Minibinder mutations against a MarR family transcriptional regulator

The target was a MarR family transcriptional regulator from Burkholderiales.

Target sequence: MSPRPPTPEFYTADSFTKEPSIGWLLRQIKQSMICQADKLLGAHDLTHAQWAPMLRLRFHGPMSSAALARELAMDGGAMTRLLDRLEAKNLVQRERSTEDRRVVMVSLTDHGQNAMARAPAVLSQVSNEHLAGFTHEEFRTLIGLLQRVVANGQAIRDGGNASDSSSLSCSTEDDS

Starting binder sequence: SAREKYEDLLIWLKEVFDDPEVIAFSNEAHRALDAGEPPSDVEQLRRLIESIDDPEVRAYGREMLAAFEAARRAQ

In silico complex, binder last:
Amino acid sequence: MSPRPPTPEFYTADSFTKEPSIGWLLRQIKQSMICQADKLLGAHDLTHAQWAPMLRLRFHGPMSSAALARELAMDGGAMTRLLDRLEAKNLVQRERSTEDRRVVMVSLTDHGQNAMARAPAVLSQVSNEHLAGFTHEEFRTLIGLLQRVVANGQAIRDGGNASDSSSLSCSTEDDS
Amino acid sequence: SAREKYEDLLIWLKEVFDDPEVIAFSNEAHRALDAGEPPSDVEQLRRLIESIDDPEVRAYGREMLAAFEAARRAQ
Repeated sequence: MSPRPPTPEFYTADSFTKEPSIGWLLRQIKQSMICQADKLLGAHDLTHAQWAPMLRLRFHGPMSSAALARELAMDGGAMTRLLDRLEAKNLVQRERSTEDRRVVMVSLTDHGQNAMARAPAVLSQVSNEHLAGFTHEEFRTLIGLLQRVVANGQAIRDGGNASDSSSLSCSTEDDS
Repeated sequence: SAREKYEDLLIWLKEVFDDPEVIAFSNEAHRALDAGEPPSDVEQLRRLIESIDDPEVRAYGREMLAAFEAARRAQ
């Protein structure tokens, strides 16, 4: 097992700036992609409040209401009201887990699946538009570099897991 | 409804900012609604939207706020 690479000092307290920090750049990219996705899915009568949870359900399959709330940084009461609205529109359905009746599982209905049928194409379009002018080599380099940043973040959390918390299981299989 | 538009804006703000202070603000606003209080803090919402650097994202937030205000006046 290779030793961990040394931590660089690209950023220092004296020279740290909001621009072009990694954090600021990632926020700008996220905001722009959300805005474009909202416009394209909004043209098909899906608000952000609707498509954001439904996208998670489409990619991950059924999820507990608690897991969905964590994904959207919502408390349980707010998530319950959102799910009430989505269920009233026949976009999602809820069922208590047979293994643990305290757990409410949320899934897309057939209507919800159909409403989200364009989501992969929309996300592809939004992503490609943000990569306009990139060569194939630039794209693969960007992805590889971003993957290294993700891996470094996981290594930090894994080091903390050895002595502290497992609550950040972003890289592990979901458990309900 | 005006309440649904307000809630949608709060959810949108949490995801757009992805910032602990904005998340806390949004969750407190949701809890106030749960306690029966009417939608409030419109000035705080406006300040958050106006702080968005990207003018297109800012304009989208303005449209959401305007839709909420219009729905509230119609009630």

All structures and outcomes here were computed predictions, and nothing was measured in the lab.

1. E15L was predicted to weaken binding relative to the starting design, which remained the template. In helix 1 of the binder, E15 had formed a salt bridge with target R56, hydrogen-bonded to H48 and rested against I34 and H48. Leucine kept only the packing against H48. The lost polar bonds probably explained the cost, since a hydrocarbon side chain can make neither.

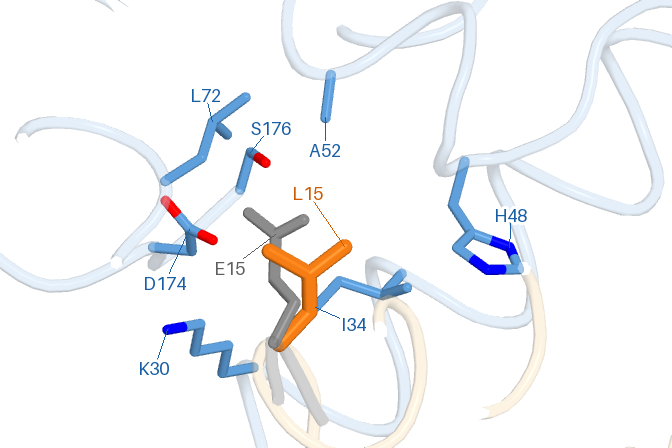
E15L near target K30, I34, H48 and L72, with the old side chain in gray, the new one in orange and target residues in blue. These views use one predicted model apiece and draw its polar contacts as dashes; some don't hold up in repeat predictions, and the text doesn't count them.

2. With N27F, in helix 2, predicted affinity fell. The asparagine had only grazed the target loop of A73, M74 and D75, whereas phenylalanine settled against A73 and M74. Meanwhile, binder K14 moved its hydrogen bond from the backbone of target A73 to that of L72, and binder I11 and E15 lost contact with target L82 and I34, respectively. The ring may have gained its packing by unsettling helix 1.

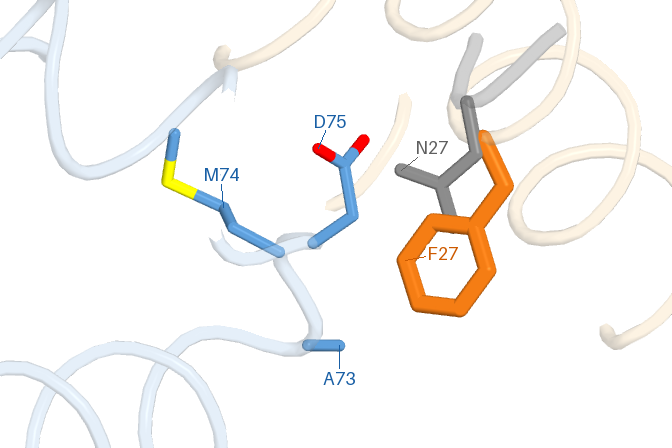
N27F beside target A73, M74 and D75.

3. I11E lowered predicted affinity sharply. The isoleucine in helix 1 had nestled among target A49, M74 and L82, and glutamate reached only the first two. Placing a carboxylate in this nonpolar patch probably stripped it of water without supplying a compensating partner.

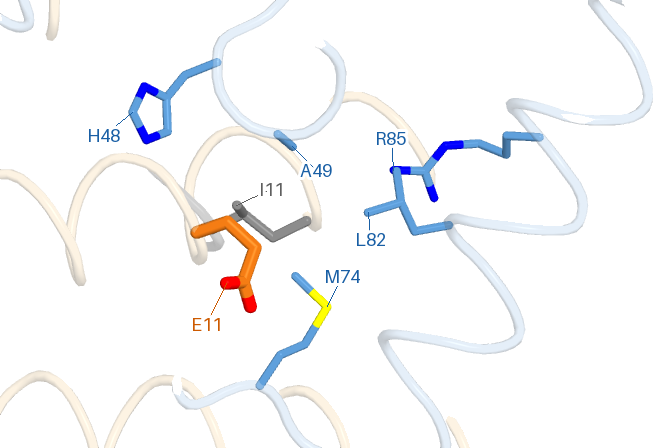
I11E with target H48, A49, M74, L82 and R85.

4. I11M was predicted to weaken binding. Methionine preserved the contacts with target A49, M74 and L82 and extended to P53 and L72, so the contacts alone did not explain the result. One possibility is that a flexible chain cost more to hold in place than the compact, branched isoleucine.

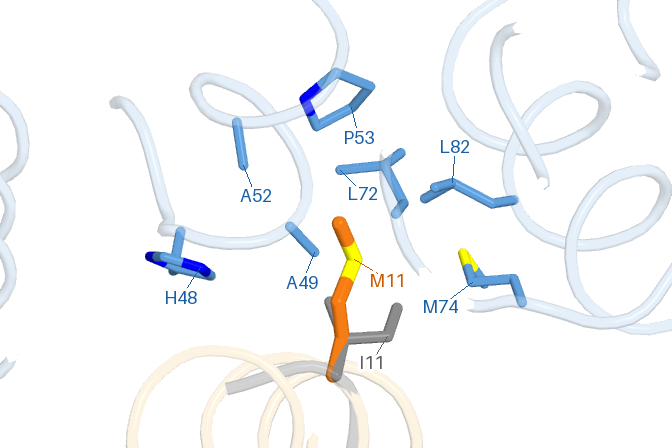
I11M among target A49, P53, L72, M74 and L82.

5. R3E left predicted affinity about the same and was not kept. Near the start of helix 1, R3 had sat close to target R81, another positive charge. Glutamate turned that pairing into a salt bridge, while binder E15 lost its packing against target I34. The new bridge brought no net benefit, perhaps because water screened the charges at this end of the helix.

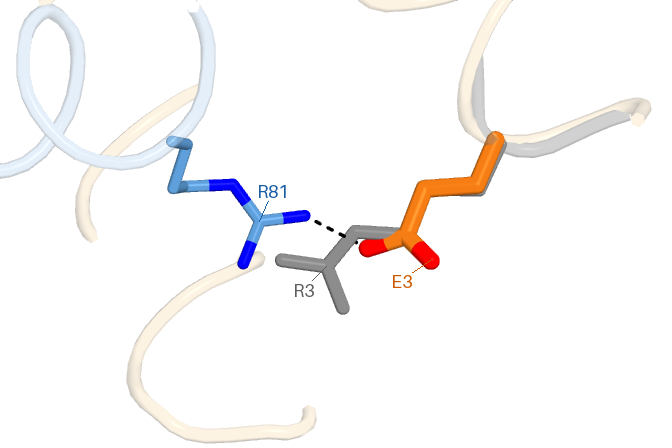
R3E next to target R81.

6. Predicted affinity fell with E15F. Phenylalanine lay against target H48 and L72 but gave up the hydrogen bond to H48, the salt bridge with R56 and the contact with I34. Binder I11 also came away from target L82. As with leucine, nonpolar packing apparently could not replace the polar bonds of glutamate.

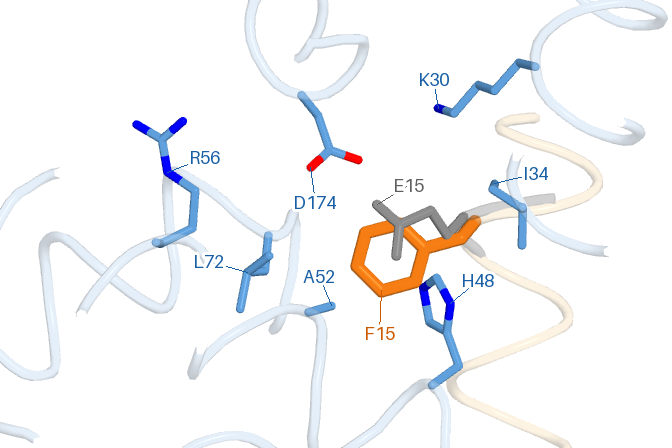
E15F with target I34, H48, R56 and L72.

7. F17V, at the end of helix 1, was predicted to weaken binding. Phenylalanine had only brushed target R27 and Q31, and valine brushed Q31 alone. Binder E15 and V16 gained contacts, but binder I23 and Y60 lost theirs with target A73 and C35, respectively. These scattered shifts suggested that the ring helped position the binder's helices, although its own target contacts explained little.

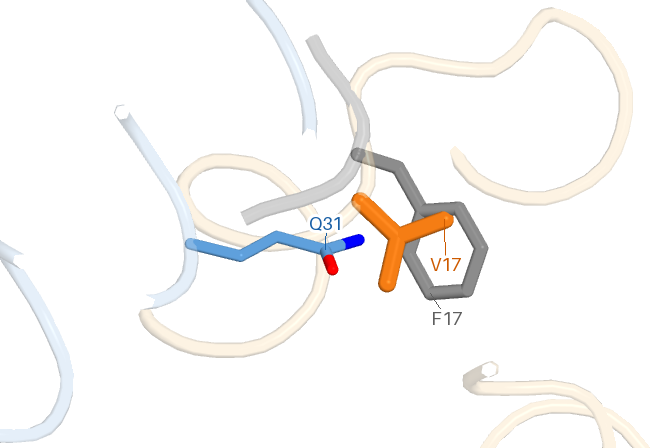
F17V beside target Q31.

8. W12A caused a large fall in predicted affinity. From helix 1, the tryptophan had hydrogen-bonded to target D38 and leaned on H48. The alanine variant could not be placed reliably on the target, so its contacts were unknown. Removing both the indole NH and the broad ring surface probably took away an anchor of the interface.

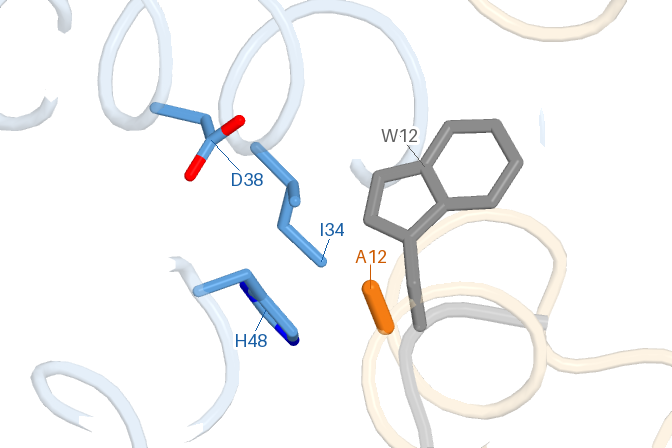
W12A with target I34, D38 and H48.

9. I11W was predicted to weaken binding greatly. Tryptophan retained target A49 and M74 and added H48, A52 and L72, but lost L82. Binder E15 and I23 also parted from target I34 and A73, respectively. Taken with glutamate and methionine, this suggested that the site favored the size and shape of isoleucine as well as its nonpolar character.

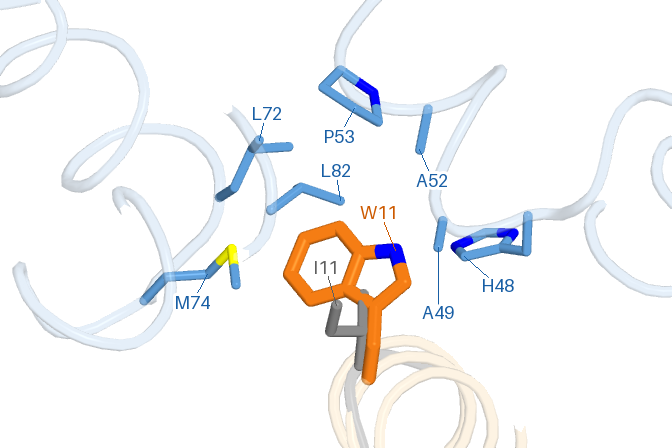
I11W among target H48, A49, A52, L72, M74 and L82.

10. R3D made no appreciable difference to predicted affinity, and the template stayed as it was. Aspartate removed the positive charge near target R81 but found no lasting contact of its own. The apparent repulsion between the two arginines therefore seemed to cost little.

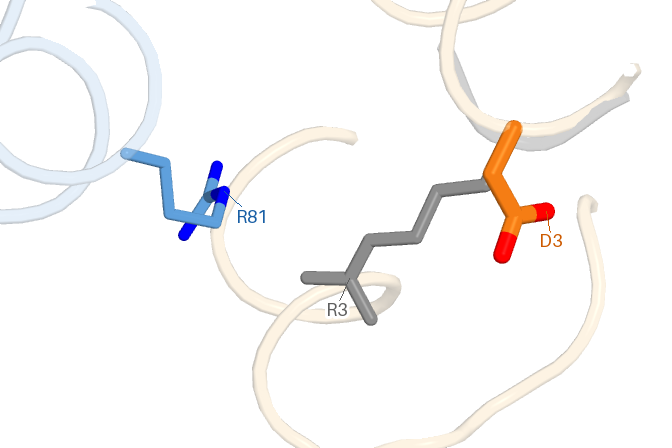
R3D near target R81.

11. N27L lowered predicted affinity. Where asparagine had lightly touched target A73, M74 and D75, leucine only skimmed D75. One helical turn away, binder R31 lost its salt bridge with target D75. This second nonpolar replacement may, like the first, have disturbed the polar contacts around the target loop.

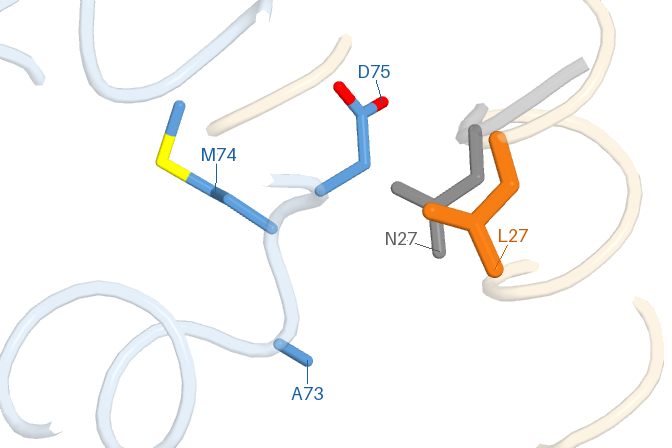
N27L alongside target A73, M74 and D75.

12. With D34V, in helix 2, predicted affinity rose, and this variant became the template. Aspartate had formed a salt bridge with target R81, whereas valine rested against A78. Elsewhere, binder E4 gained a salt bridge with target R85, and binder E7 and R31 gained packing against target R81 and D75, respectively. A small nonpolar side chain probably suited the surface around A78 and let nearby residues sit closer.

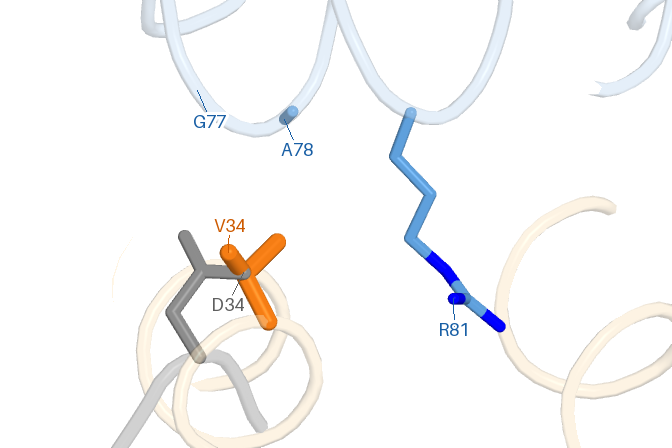
D34V with target G77, A78 and R81.

13. E4D was predicted to strengthen binding, and it joined D34V in the template. Glutamate at this helix 1 position had packed against target R85 and formed a salt bridge with it. Aspartate kept both interactions and added a bridge to target R81. Being one methylene shorter, it apparently held the same charge where both arginines could reach it.

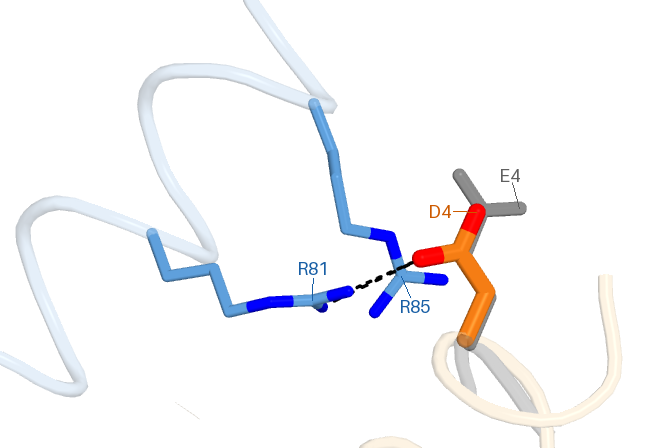
E4D beside target R81 and R85.

14. K14M reduced predicted affinity relative to the new template. The lysine in helix 1 had donated a hydrogen bond to the backbone of target A73, and methionine instead lay against A73 and M74. Binder N27 gained contacts with target D75, while binder R31 stopped packing there. The added contacts seemed not to make up for losing the lysine's amino group.

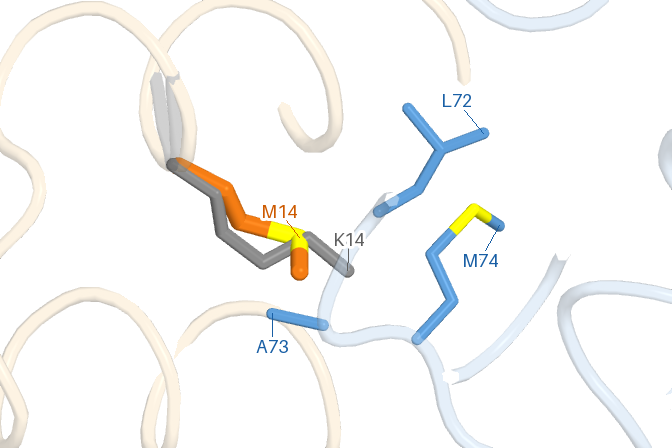
K14M with target L72, A73 and M74.

15. N27D was predicted to weaken binding. In this template, N27 hydrogen-bonded to the backbone of target A73, which aspartate, lacking the amide NH2, only grazed. Binder R31 also lost its packing and salt bridge with target D75, although binder E15 gained a bridge to target K30. The missing donor and the added negative charge near D75 were both plausible causes.

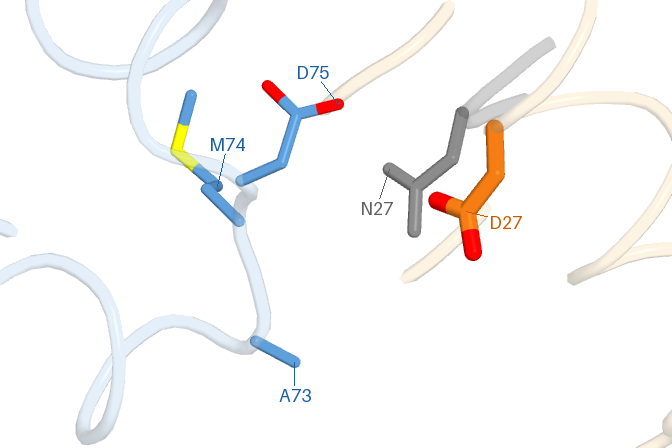
N27D near target A73, M74 and D75.

16. Predicted affinity held steady with R3Y, which was not carried forward. Tyrosine removed the like charge beside target R81 but made only glancing contact with it. A neutral side chain thus fared much as the acidic ones had on the earlier template.

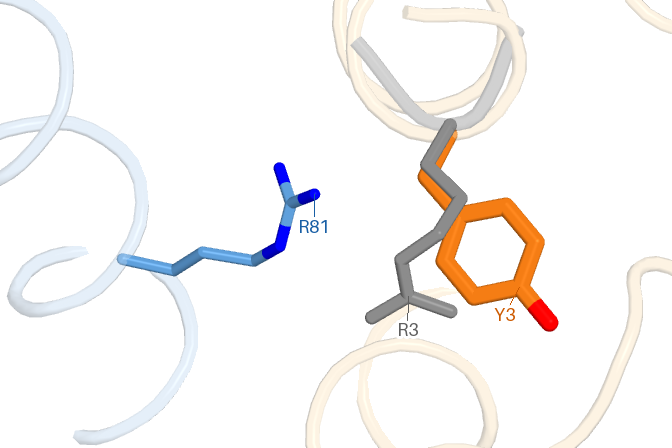
R3Y beside target R81.

17. With K14D, predicted affinity fell steeply. Aspartate lost the hydrogen bond to the backbone of target A73 and made no stable contact in its place. In helix 2, binder N27 lost its own bond to A73, and binder R31 and V34 lost packing against target D75 and R81, respectively. A short acid could neither donate like lysine nor pack like methionine, which may explain the larger penalty.

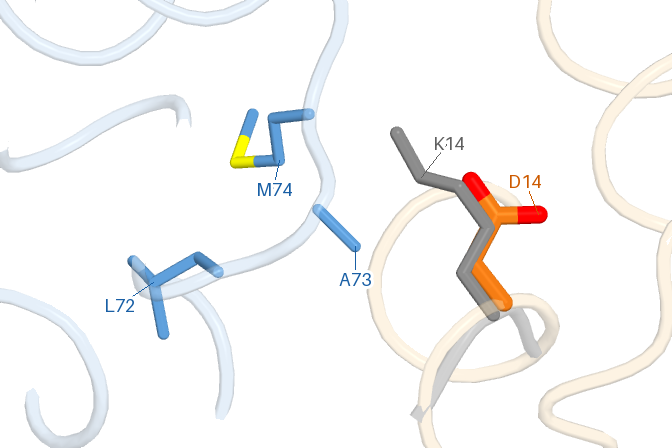
K14D alongside target L72, A73 and M74.

18. R3F left predicted affinity essentially unchanged, so the template kept its arginine. Like tyrosine, phenylalanine replaced the charge near target R81 with a ring that scarcely met it. Position 3 appeared to contribute little whether it was basic, acidic or aromatic.

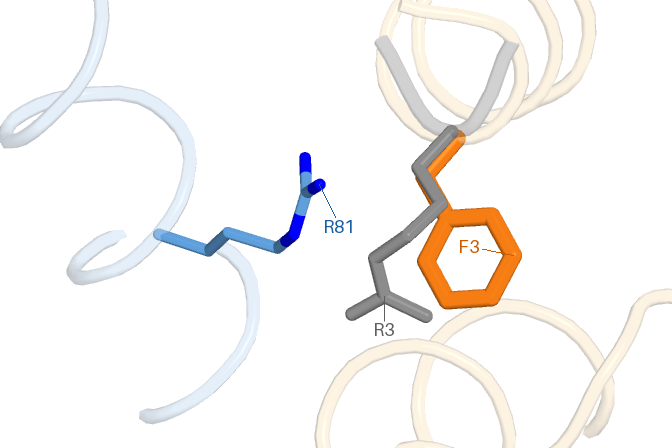
R3F next to target R81.

The best design overall was D34V+E4D. Its predicted affinity was far higher than that of the starting design, and its interface was modelled with confidence.

Final binder sequence: SARDKYEDLLIWLKEVFDDPEVIAFSNEAHRALVAGEPPSDVEQLRRLIESIDDPEVRAYGREMLAAFEAARRAQ

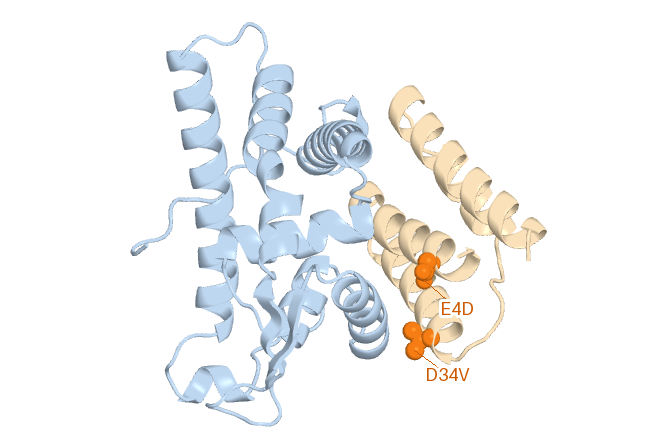
The whole final complex, with the target in pale blue, the binder in pale orange and the side chains of D34V+E4D as orange spheres.

The predictions favored an interface carried by helix 1 of the binder. Position 11 did best with isoleucine against target A49, M74 and L82, and position 12 with tryptophan against target D38 and H48. Position 14 favored lysine as a donor to the backbone of target A73, and position 15 favored glutamate for target H48 and R56. Binder D4, E7 and D8 presented an acidic face to target R81 and R85, with aspartate preferred to glutamate at position 4. Positions 7 and 8 were not varied, nor were the helix 4 contacts made by binder E56, V57 and Y60.

In helix 2, the predictions favored asparagine at position 27, beside the target loop from A73 to D75. At position 34 they preferred nonpolar valine, which lay against target G77 and R81 in the final design. They disfavored an acidic, longer or bulkier residue at binder position 11, smaller replacements for W12 or F17, and nonpolar residues at 15. Nonpolar or acidic residues at 14 and 27 also lowered predicted affinity, while position 3 tolerated everything tried. Extra packing was a poor guide by itself, especially when it came at the expense of hydrogen bonds to the target.